The target was a DUF6166 domain-containing protein from Alphaproteobacteria, possibly a single domain of it, and the binder was a 125-residue nanobody.

Target sequence: MKNYRGDRTIDGVAVTVDGAPLPERTDLLEISRDGFEWSYEGHAPAQLAFAMLVDHFGNPTLAKSHYERFMRDVVANFGNEWEYTSADIDAALGAVAA

Starting nanobody: QVQLQESGGGLVQAGGSLRLSCAASGHTIINATIGWFRQAPGKEREFVGAIRVISGSTSYADSVKDRFTISRDNAKNTVYLEMNNLKPEDTAVYYCAADIGLTRLYYDEKYYDYWGQGTQVTVSS

The two are predicted to dock like this:
Amino acid sequence: MKNYRGDRTIDGVAVTVDGAPLPERTDLLEISRDGFEWSYEGHAPAQLAFAMLVDHFGNPTLAKSHYERFMRDVVANFGNEWEYTSADIDAALGAVAA
Amino acid sequence: QVQLQESGGGLVQAGGSLRLSCAASGHTIINATIGWFRQAPGKEREFVGAIRVISGSTSYADSVKDRFTISRDNAKNTVYLEMNNLKPEDTAVYYCAADIGLTRLYYDEKYYDYWGQGTQVTVSS
């Protein structure tokens, strides 16, 4: 069970997976050069969605297939101090099953 | 945008059981955390438990752990609080609330965006 967290700080945003920084994975798909964001639809929130799904699936092809919907349905709604687990991701993607 | 309505409260003898419902309308709660809070006369409102609706993952206050169970029925857009082995100390108005932002601080009422009107639970000794 992995635990993803995001926090807004005075120095910017911090996103972790089980306490360690979440890699942006622009090496696999560069959606944004401006790091992670959330609470709206856009390139930076899309990069966050992609990075979370790459880490969760371990499969970039699956992440590429799902990140836009995950961004719209989940990441775009995150508040300032959010938490999302690997079980939440499984349920969210399984619920829409597409 | 989401309206919450609690139901199922009432008078029950100590040791008894009740099930509360939190019915949501106007929008699905599938991507929300639903929290249950309660307020006894003369006391601050306190956290009872929460459910991350998408996964069904639950958390409880220590005072109700092993006696209360939170569940959901996504088809009915409804969350339940099953209360067993009730004690007079459980007497309170019970509220459900929705956190759309999915805060990691699920026990803190300030992060909940939408609130129901509350339902009275009275446990007689």

The site on the target spanned two strands (Arg5 to Asp7 and Glu81 to Thr85), loop residues Phe78 and Gly79, and helical patches around Val74 and Asp88. Numbering is sequential along each chain and follows no antibody scheme. Every structure and outcome here was computed, not measured. Each design was made from, and compared with, the best one so far, called the working design.

## Design 1: position 54

The binder received I54T, and its predicted grip loosened greatly. In CDR2, Ile54 had rested against the target's Asp88, Ala91 and Ala92. The variant could not be placed reliably, but the smaller, polar threonine plausibly suited the two alanine methyl groups less well.

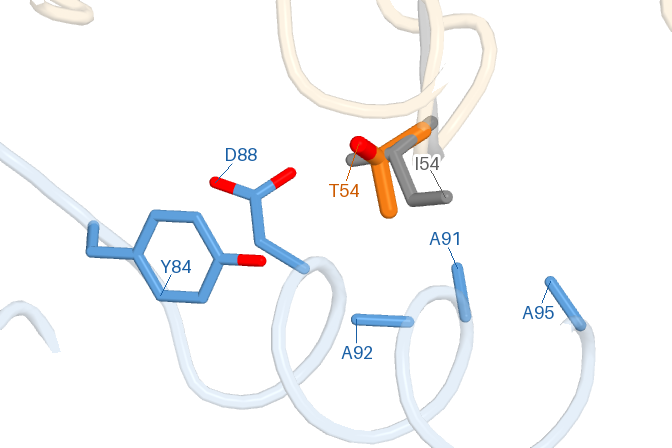
I54T near the target's Asp88, Ala91 and Ala92, with the old side chain gray, the new one orange and target residues blue. These views use one predicted model apiece and draw its polar contacts as dashes; the text follows the consensus of the predictions, so the two can differ.

## Design 2: positions 100 and 104

I100T and R104Y, both in CDR3, improved predicted binding. Position 100 only grazed the target's Asn77 before and after. Arg104 had formed a salt bridge with the target's Asp7, but sat near the like charge of its Arg5. Tyr104 hydrogen-bonded to Asp7, kept the backbone bond to Glu81, and lay across Arg5, Asp7, Glu81, Trp82 and Glu83. A neutral ring may have suited this mixed-charge surface, though the pair did not isolate its effect. Both substitutions entered the working design.

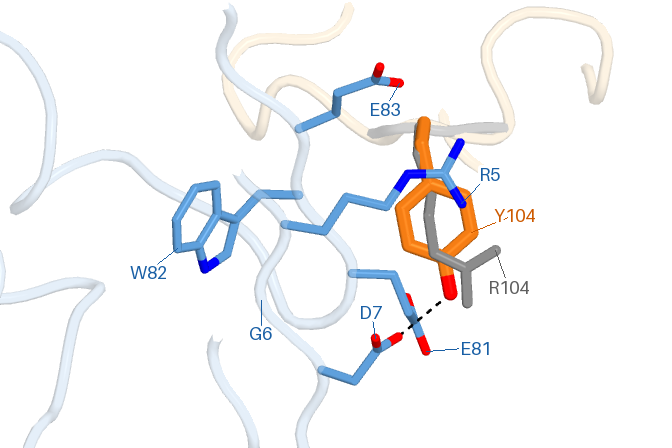
R104Y beside the target's Arg5, Asp7 and Glu81 to Glu83.

## Design 3: positions 101 and 104

G101R with Y104R made the binder less sticky in the prediction. Arg101 kept the glycine's backbone bond to the target's Gly79 and added packing there. Arg104 regained the Asp7 salt bridge, but again neighbored Arg5 and gave up contact with Trp82. The binder's Thr103 also lost its bond to the target's Glu81 backbone. Either substitution could have contributed.

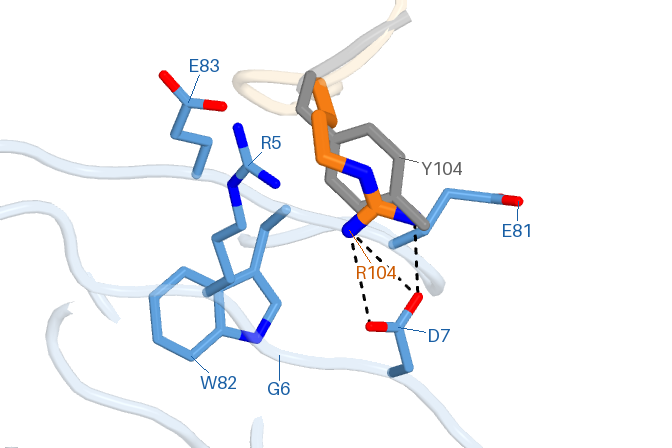
Y104R among the target's Arg5, Asp7 and Glu81 to Glu83.

## Design 4: position 31

With N31L, predicted affinity fell sharply. Asn31, in CDR1, had only brushed the target's Asp73 and Val74, and no dependable arrangement emerged for the variant. Such light contacts did not explain so large a loss.

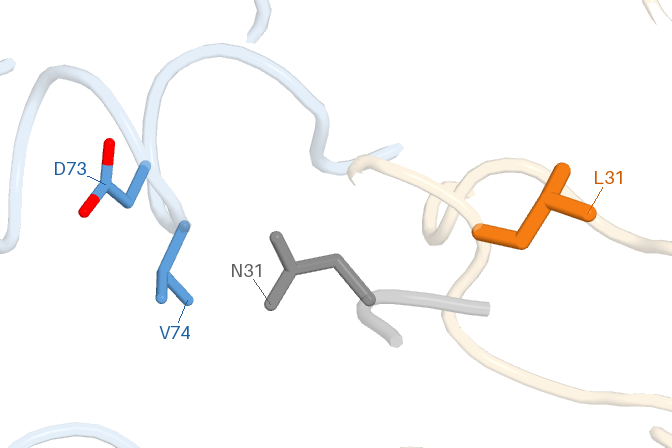
N31L laid onto the earlier design's pose, near the target's Asp73 and Val74.

## Design 5: positions 55 and 101

S55K and G101S together greatly weakened the modelled grip. The binder's Ser55 had nestled against the target's Ala87 and Asp88, hydrogen-bonding to the latter, while Gly101 bonded to the target's Gly79 through its backbone. Lysine offered a charge complementary to Asp88 but may have been too long. With two changes and an uncertain placement, the cause stayed open.

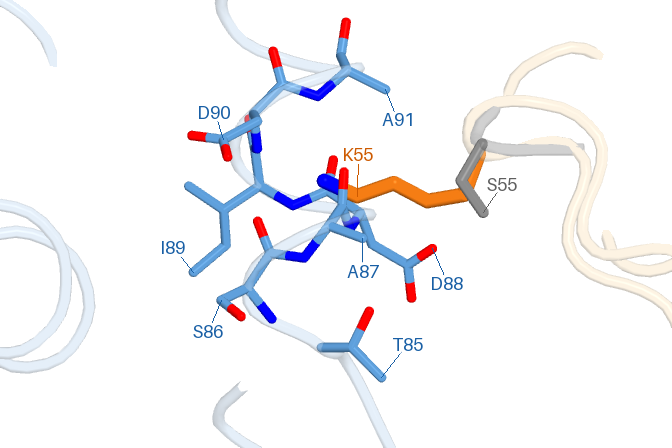
S55K laid onto the earlier design's pose, beside the target's Thr85 to Ala91.

## Design 6: positions 55 and 102

The pair S55R and L102W was predicted to bind far worse. Arginine replaced the serine bonded to the target's Asp88, and tryptophan replaced a CDR3 leucine that had leaned on the target's Phe78 and Tyr84. Either larger side chain might have crowded the interface, but there was no trustworthy model of the complex to check.

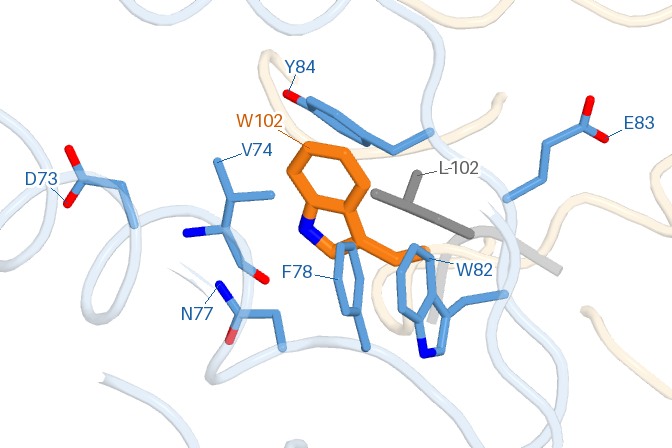
L102W laid onto the earlier design's pose, near the target's Val74, Phe78 and Tyr84.

## Design 7: position 104

Y104L left the binder much less sticky in the computation, with its position on the target unresolved. Leucine had neither the hydroxyl to bond with the target's Asp7 nor the flat ring to cover both strands. Hydrophobicity alone appeared insufficient here.

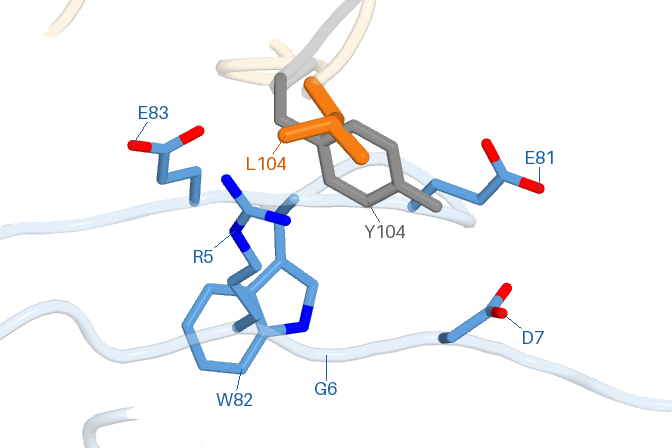
Y104L by the target's Arg5, Asp7 and Glu81 to Glu83.

## Design 8: positions 102 and 103

Expected affinity dropped steeply with L102Y and T103N. Tyr102 kept the leucine's contacts with the target's Phe78 and Tyr84 and its backbone bond to Glu83. Where Thr103 had bonded to the target's Glu81 backbone, Asn103 merely skimmed Gly79 to Trp82, although the binder's Tyr111 gained a bond to Glu81. The lost bond may have mattered, but the contacts hardly accounted for the size of the drop.

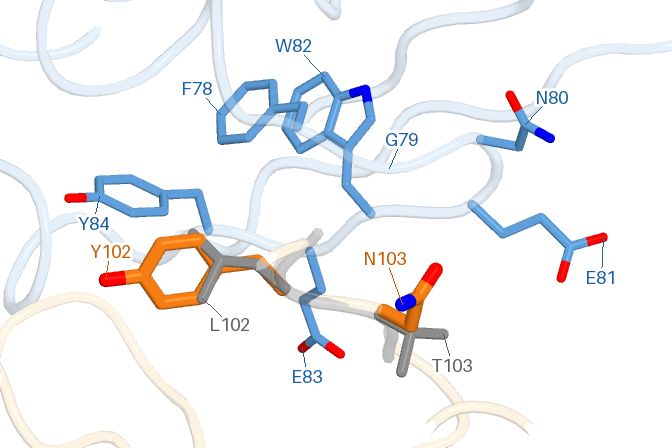
L102Y and T103N along the target's Phe78 to Tyr84.

## Design 9: position 55

S55N alone slackened the predicted grip severely and left no reliable placement. Asparagine could also donate hydrogen bonds, so polarity was apparently not enough. The fit against the target's Ala87 and Asp88 probably depended on serine's short reach and hydroxyl geometry.

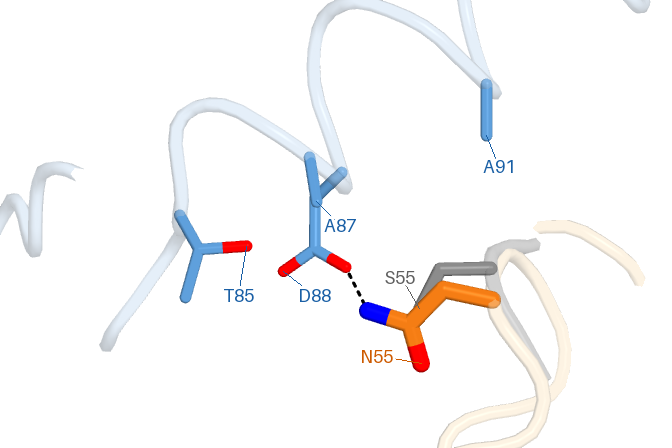
S55N near the target's Thr85, Ala87, Asp88 and Ala91.

## Design 10: positions 31 and 101

N31G with G101Q came out far worse in predicted binding. One removed a side chain lying near the target's Asp73 and Val74, and the other added one where the binder's backbone met the target's Gly79. Both could have altered loop shape, since glycine permits unusual backbone angles, but the modelled complex was too uncertain to tell.

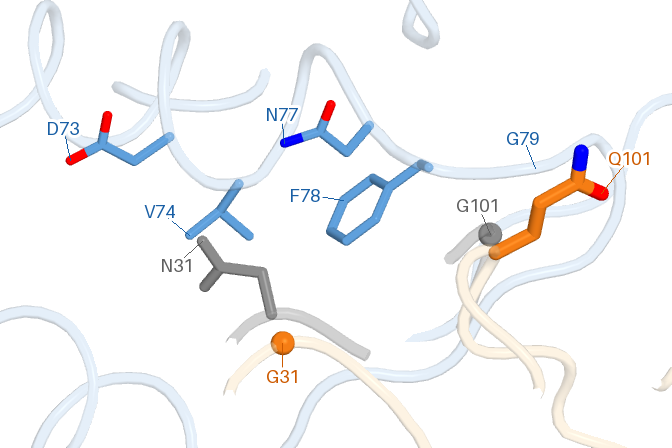
G101Q and N31G near the target's Asp73, Val74 and Asn77 to Gly79.

## Design 11: position 111

Y111K made the binder stickier in the prediction. Tyr111, in CDR3, had scarcely reached the target's Glu81, whereas Lys111 lay against it and formed a salt bridge. The binder's Leu105 also settled onto Glu81, and Thr103 shifted its bond from that residue's backbone to its side chain. The added positive charge likely helped gather the loop around the glutamate. Y111K joined the working design.

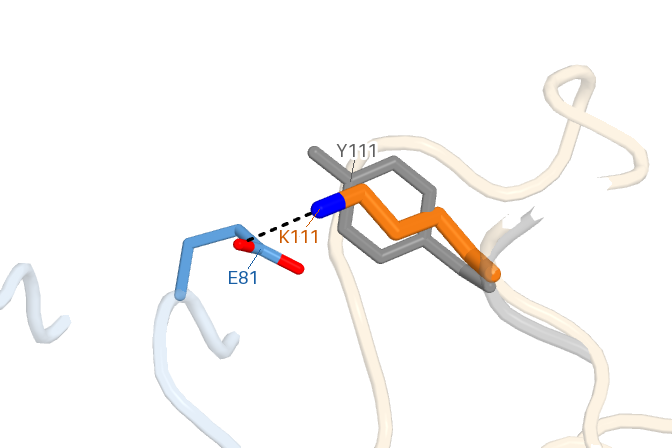
Y111K beside the target's Glu81.

## Design 12: positions 102 and 103

Predicted affinity rose with L102M and T103S. Met102 kept the packing on the target's Phe78 and Tyr84 and the backbone bond to Glu83, while Ser103 kept the hydroxyl bond to Glu81. The binder's Ser55 picked up contact with the target's Ala87. A flexible methionine or a slimmer serine may have eased the fit, but these similar contacts singled out neither. Both were carried into the working design.

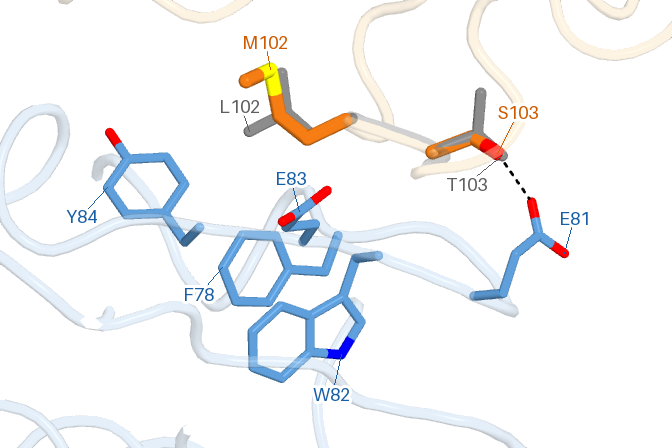
L102M and T103S against the target's Phe78 and Glu81 to Tyr84.

## Design 13: positions 55 and 103

After S55G and S103D, the computed grip was far looser. Gly55 bonded to the target's Asp88 through its backbone but lost the serine's packing. Asp103 replaced a hydrogen bond to the target's Glu81 with a nearby like charge. The binder's Leu105 and Lys111 no longer packed on Glu81, nor Met102 on Phe78. Repulsion was a plausible contributor, though it could not be separated from the loss of Ser55.

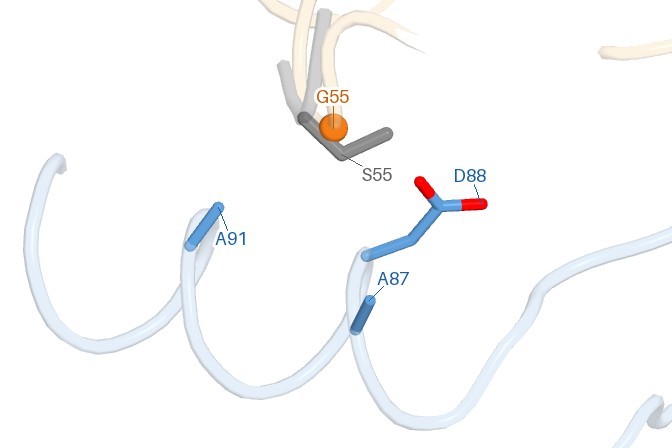
S55G by the target's Ala87, Asp88 and Ala91.

## Design 14: positions 54 and 104

I54V and Y104N gave much worse predicted binding. Val54 touched the same target residues as isoleucine: Asp88, Ala91 and Ala92. Asn104 reached only the target's Arg5 and Glu83, losing the Asp7 bond, and the binder's Leu105 came away from Glu81. The contacts pointed toward the missing ring, without clearing valine.

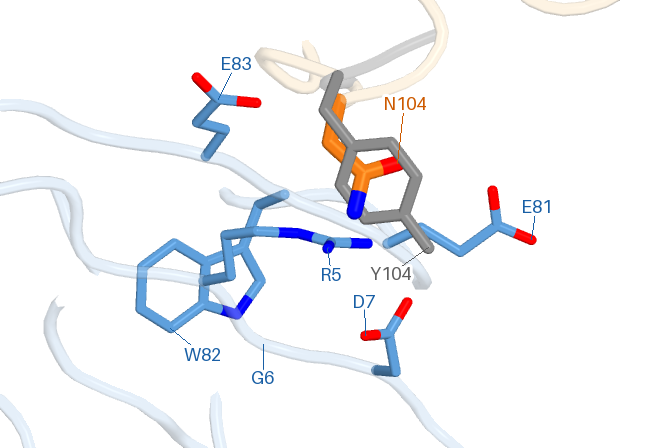
Y104N near the target's Arg5, Asp7 and Glu81 to Glu83.

## Design 15: position 104

On its own, Y104R reduced the binder's predicted stickiness. Arg104 made a salt bridge to the target's Asp7 and a backbone bond to Glu81, but missed Trp82 and brought positive charge close to Arg5. This isolated tyrosine's advantage and supported its part in design 2. The loss was milder than with leucine, perhaps because arginine still engaged Asp7.

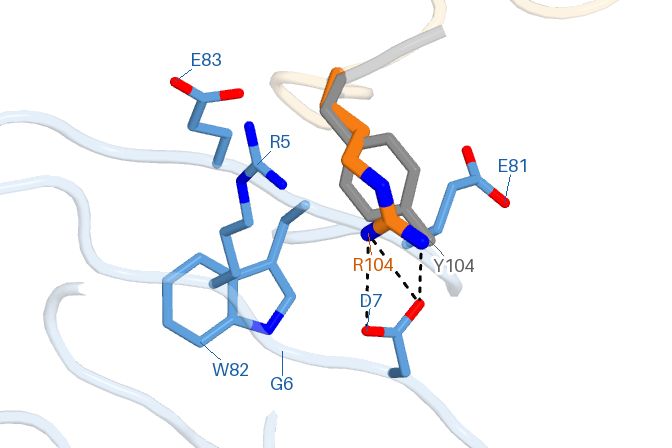
Y104R next to the target's Arg5, Asp7 and Glu81 to Glu83.

## Design 16: positions 55 and 104

S55I and Y104D sent expected affinity far down, and the binder could not be positioned with confidence. Isoleucine removed the hydroxyl that had bonded to the target's Asp88. Aspartate replaced the ring with a short acid near the target's Asp7, Glu81 and Glu83. Either change could have been costly.

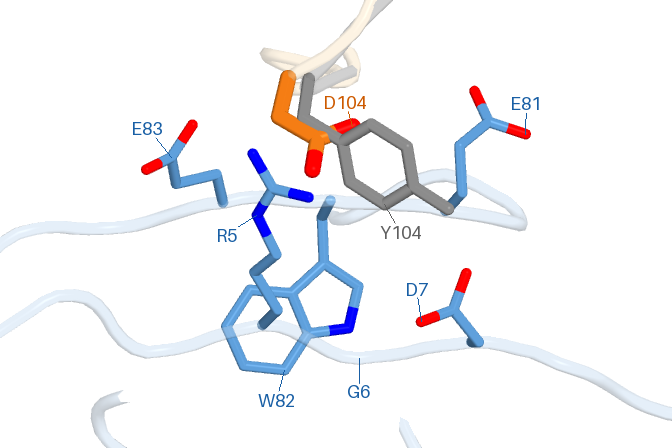
Y104D laid onto the earlier design's pose, among the target's Arg5, Asp7 and Glu81 to Glu83.

## Design 17: positions 103 and 104

With S103A and Y104L, the predicted hold weakened greatly. Ala103 lacked the hydroxyl for the target's Glu81 and only grazed it and Trp82. Leu104 made a backbone bond to Glu81, but packed only on Arg5 and Glu83 and lost the Asp7 bond. The binder's Leu105 and Lys111 lost their packing on Glu81, while its Arg52 gained some on the target's Asp88. Y104L had already been damaging alone, so alanine's share remained unknown.

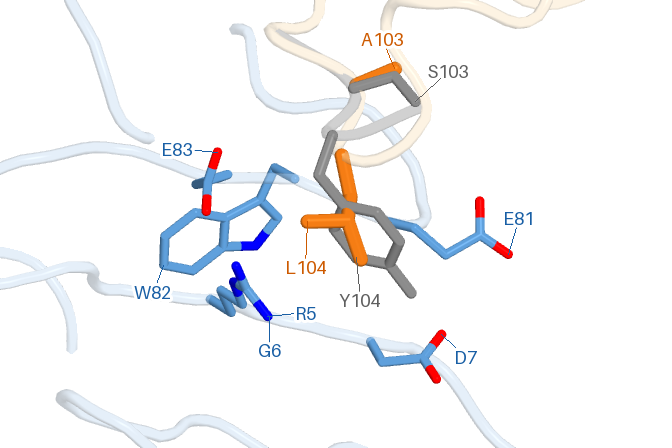
Y104L and S103A beside the target's Arg5, Asp7 and Glu81 to Glu83.

## The resulting binder

Design 12 was the best overall, carrying I100T, L102M, T103S, R104Y and Y111K. It was predicted to bind far better than the starting nanobody, with a confidently modelled interface.

Final sequence: QVQLQESGGGLVQAGGSLRLSCAASGHTIINATIGWFRQAPGKEREFVGAIRVISGSTSYADSVKDRFTISRDNAKNTVYLEMNNLKPEDTAVYYCAADTGMSYLYYDEKKYDYWGQGTQVTVSS

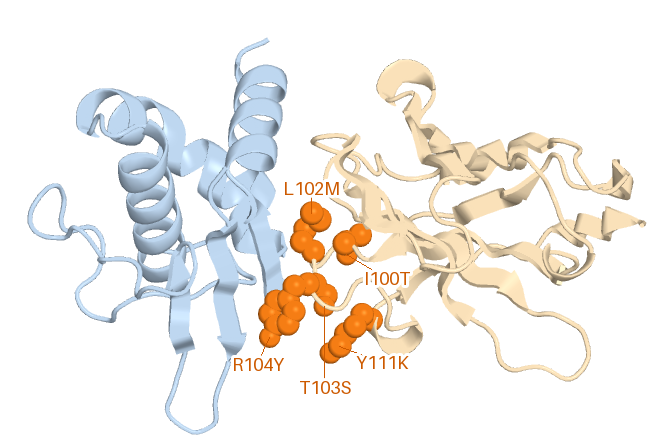
The whole final complex, with the target pale blue, the binder pale orange and side chains that differ from the start as orange spheres.

## What the target favored

The predictions favored a CDR3 running along the target's Gly79 to Glu83, with backbone bonds from binder positions 101 and 102. At 104 they preferred tyrosine, spanning both strands and bonding to the target's Asp7. At 111 they preferred lysine, which joined a small hydroxyl side chain at 103 and Leu105 around the target's Glu81. Methionine at 102 covered the target's Phe78 and Tyr84, though its benefit was seen only together with Ser103.

In CDR2, the favored arrangement had hydrophobic Ile54 over the target's Ala91 and Ala92, and small, polar Ser55 bonded to Asp88. The binder's Arg52, never varied, formed a salt bridge with Asp88 and bonded to the Glu83 backbone. In CDR1, Asn31 ended up bonded to the target's Asp73 backbone and appeared worth keeping.

Single substitutions argued against leucine at 31, threonine at 54, asparagine at 55, and leucine or arginine at 104. On weaker evidence from paired substitutions, the predictions also discouraged other replacements for Ser55, any of the side chains tried at 101, aromatic rings at 102, loss of the hydroxyl at 103, and acids at 103 or 104.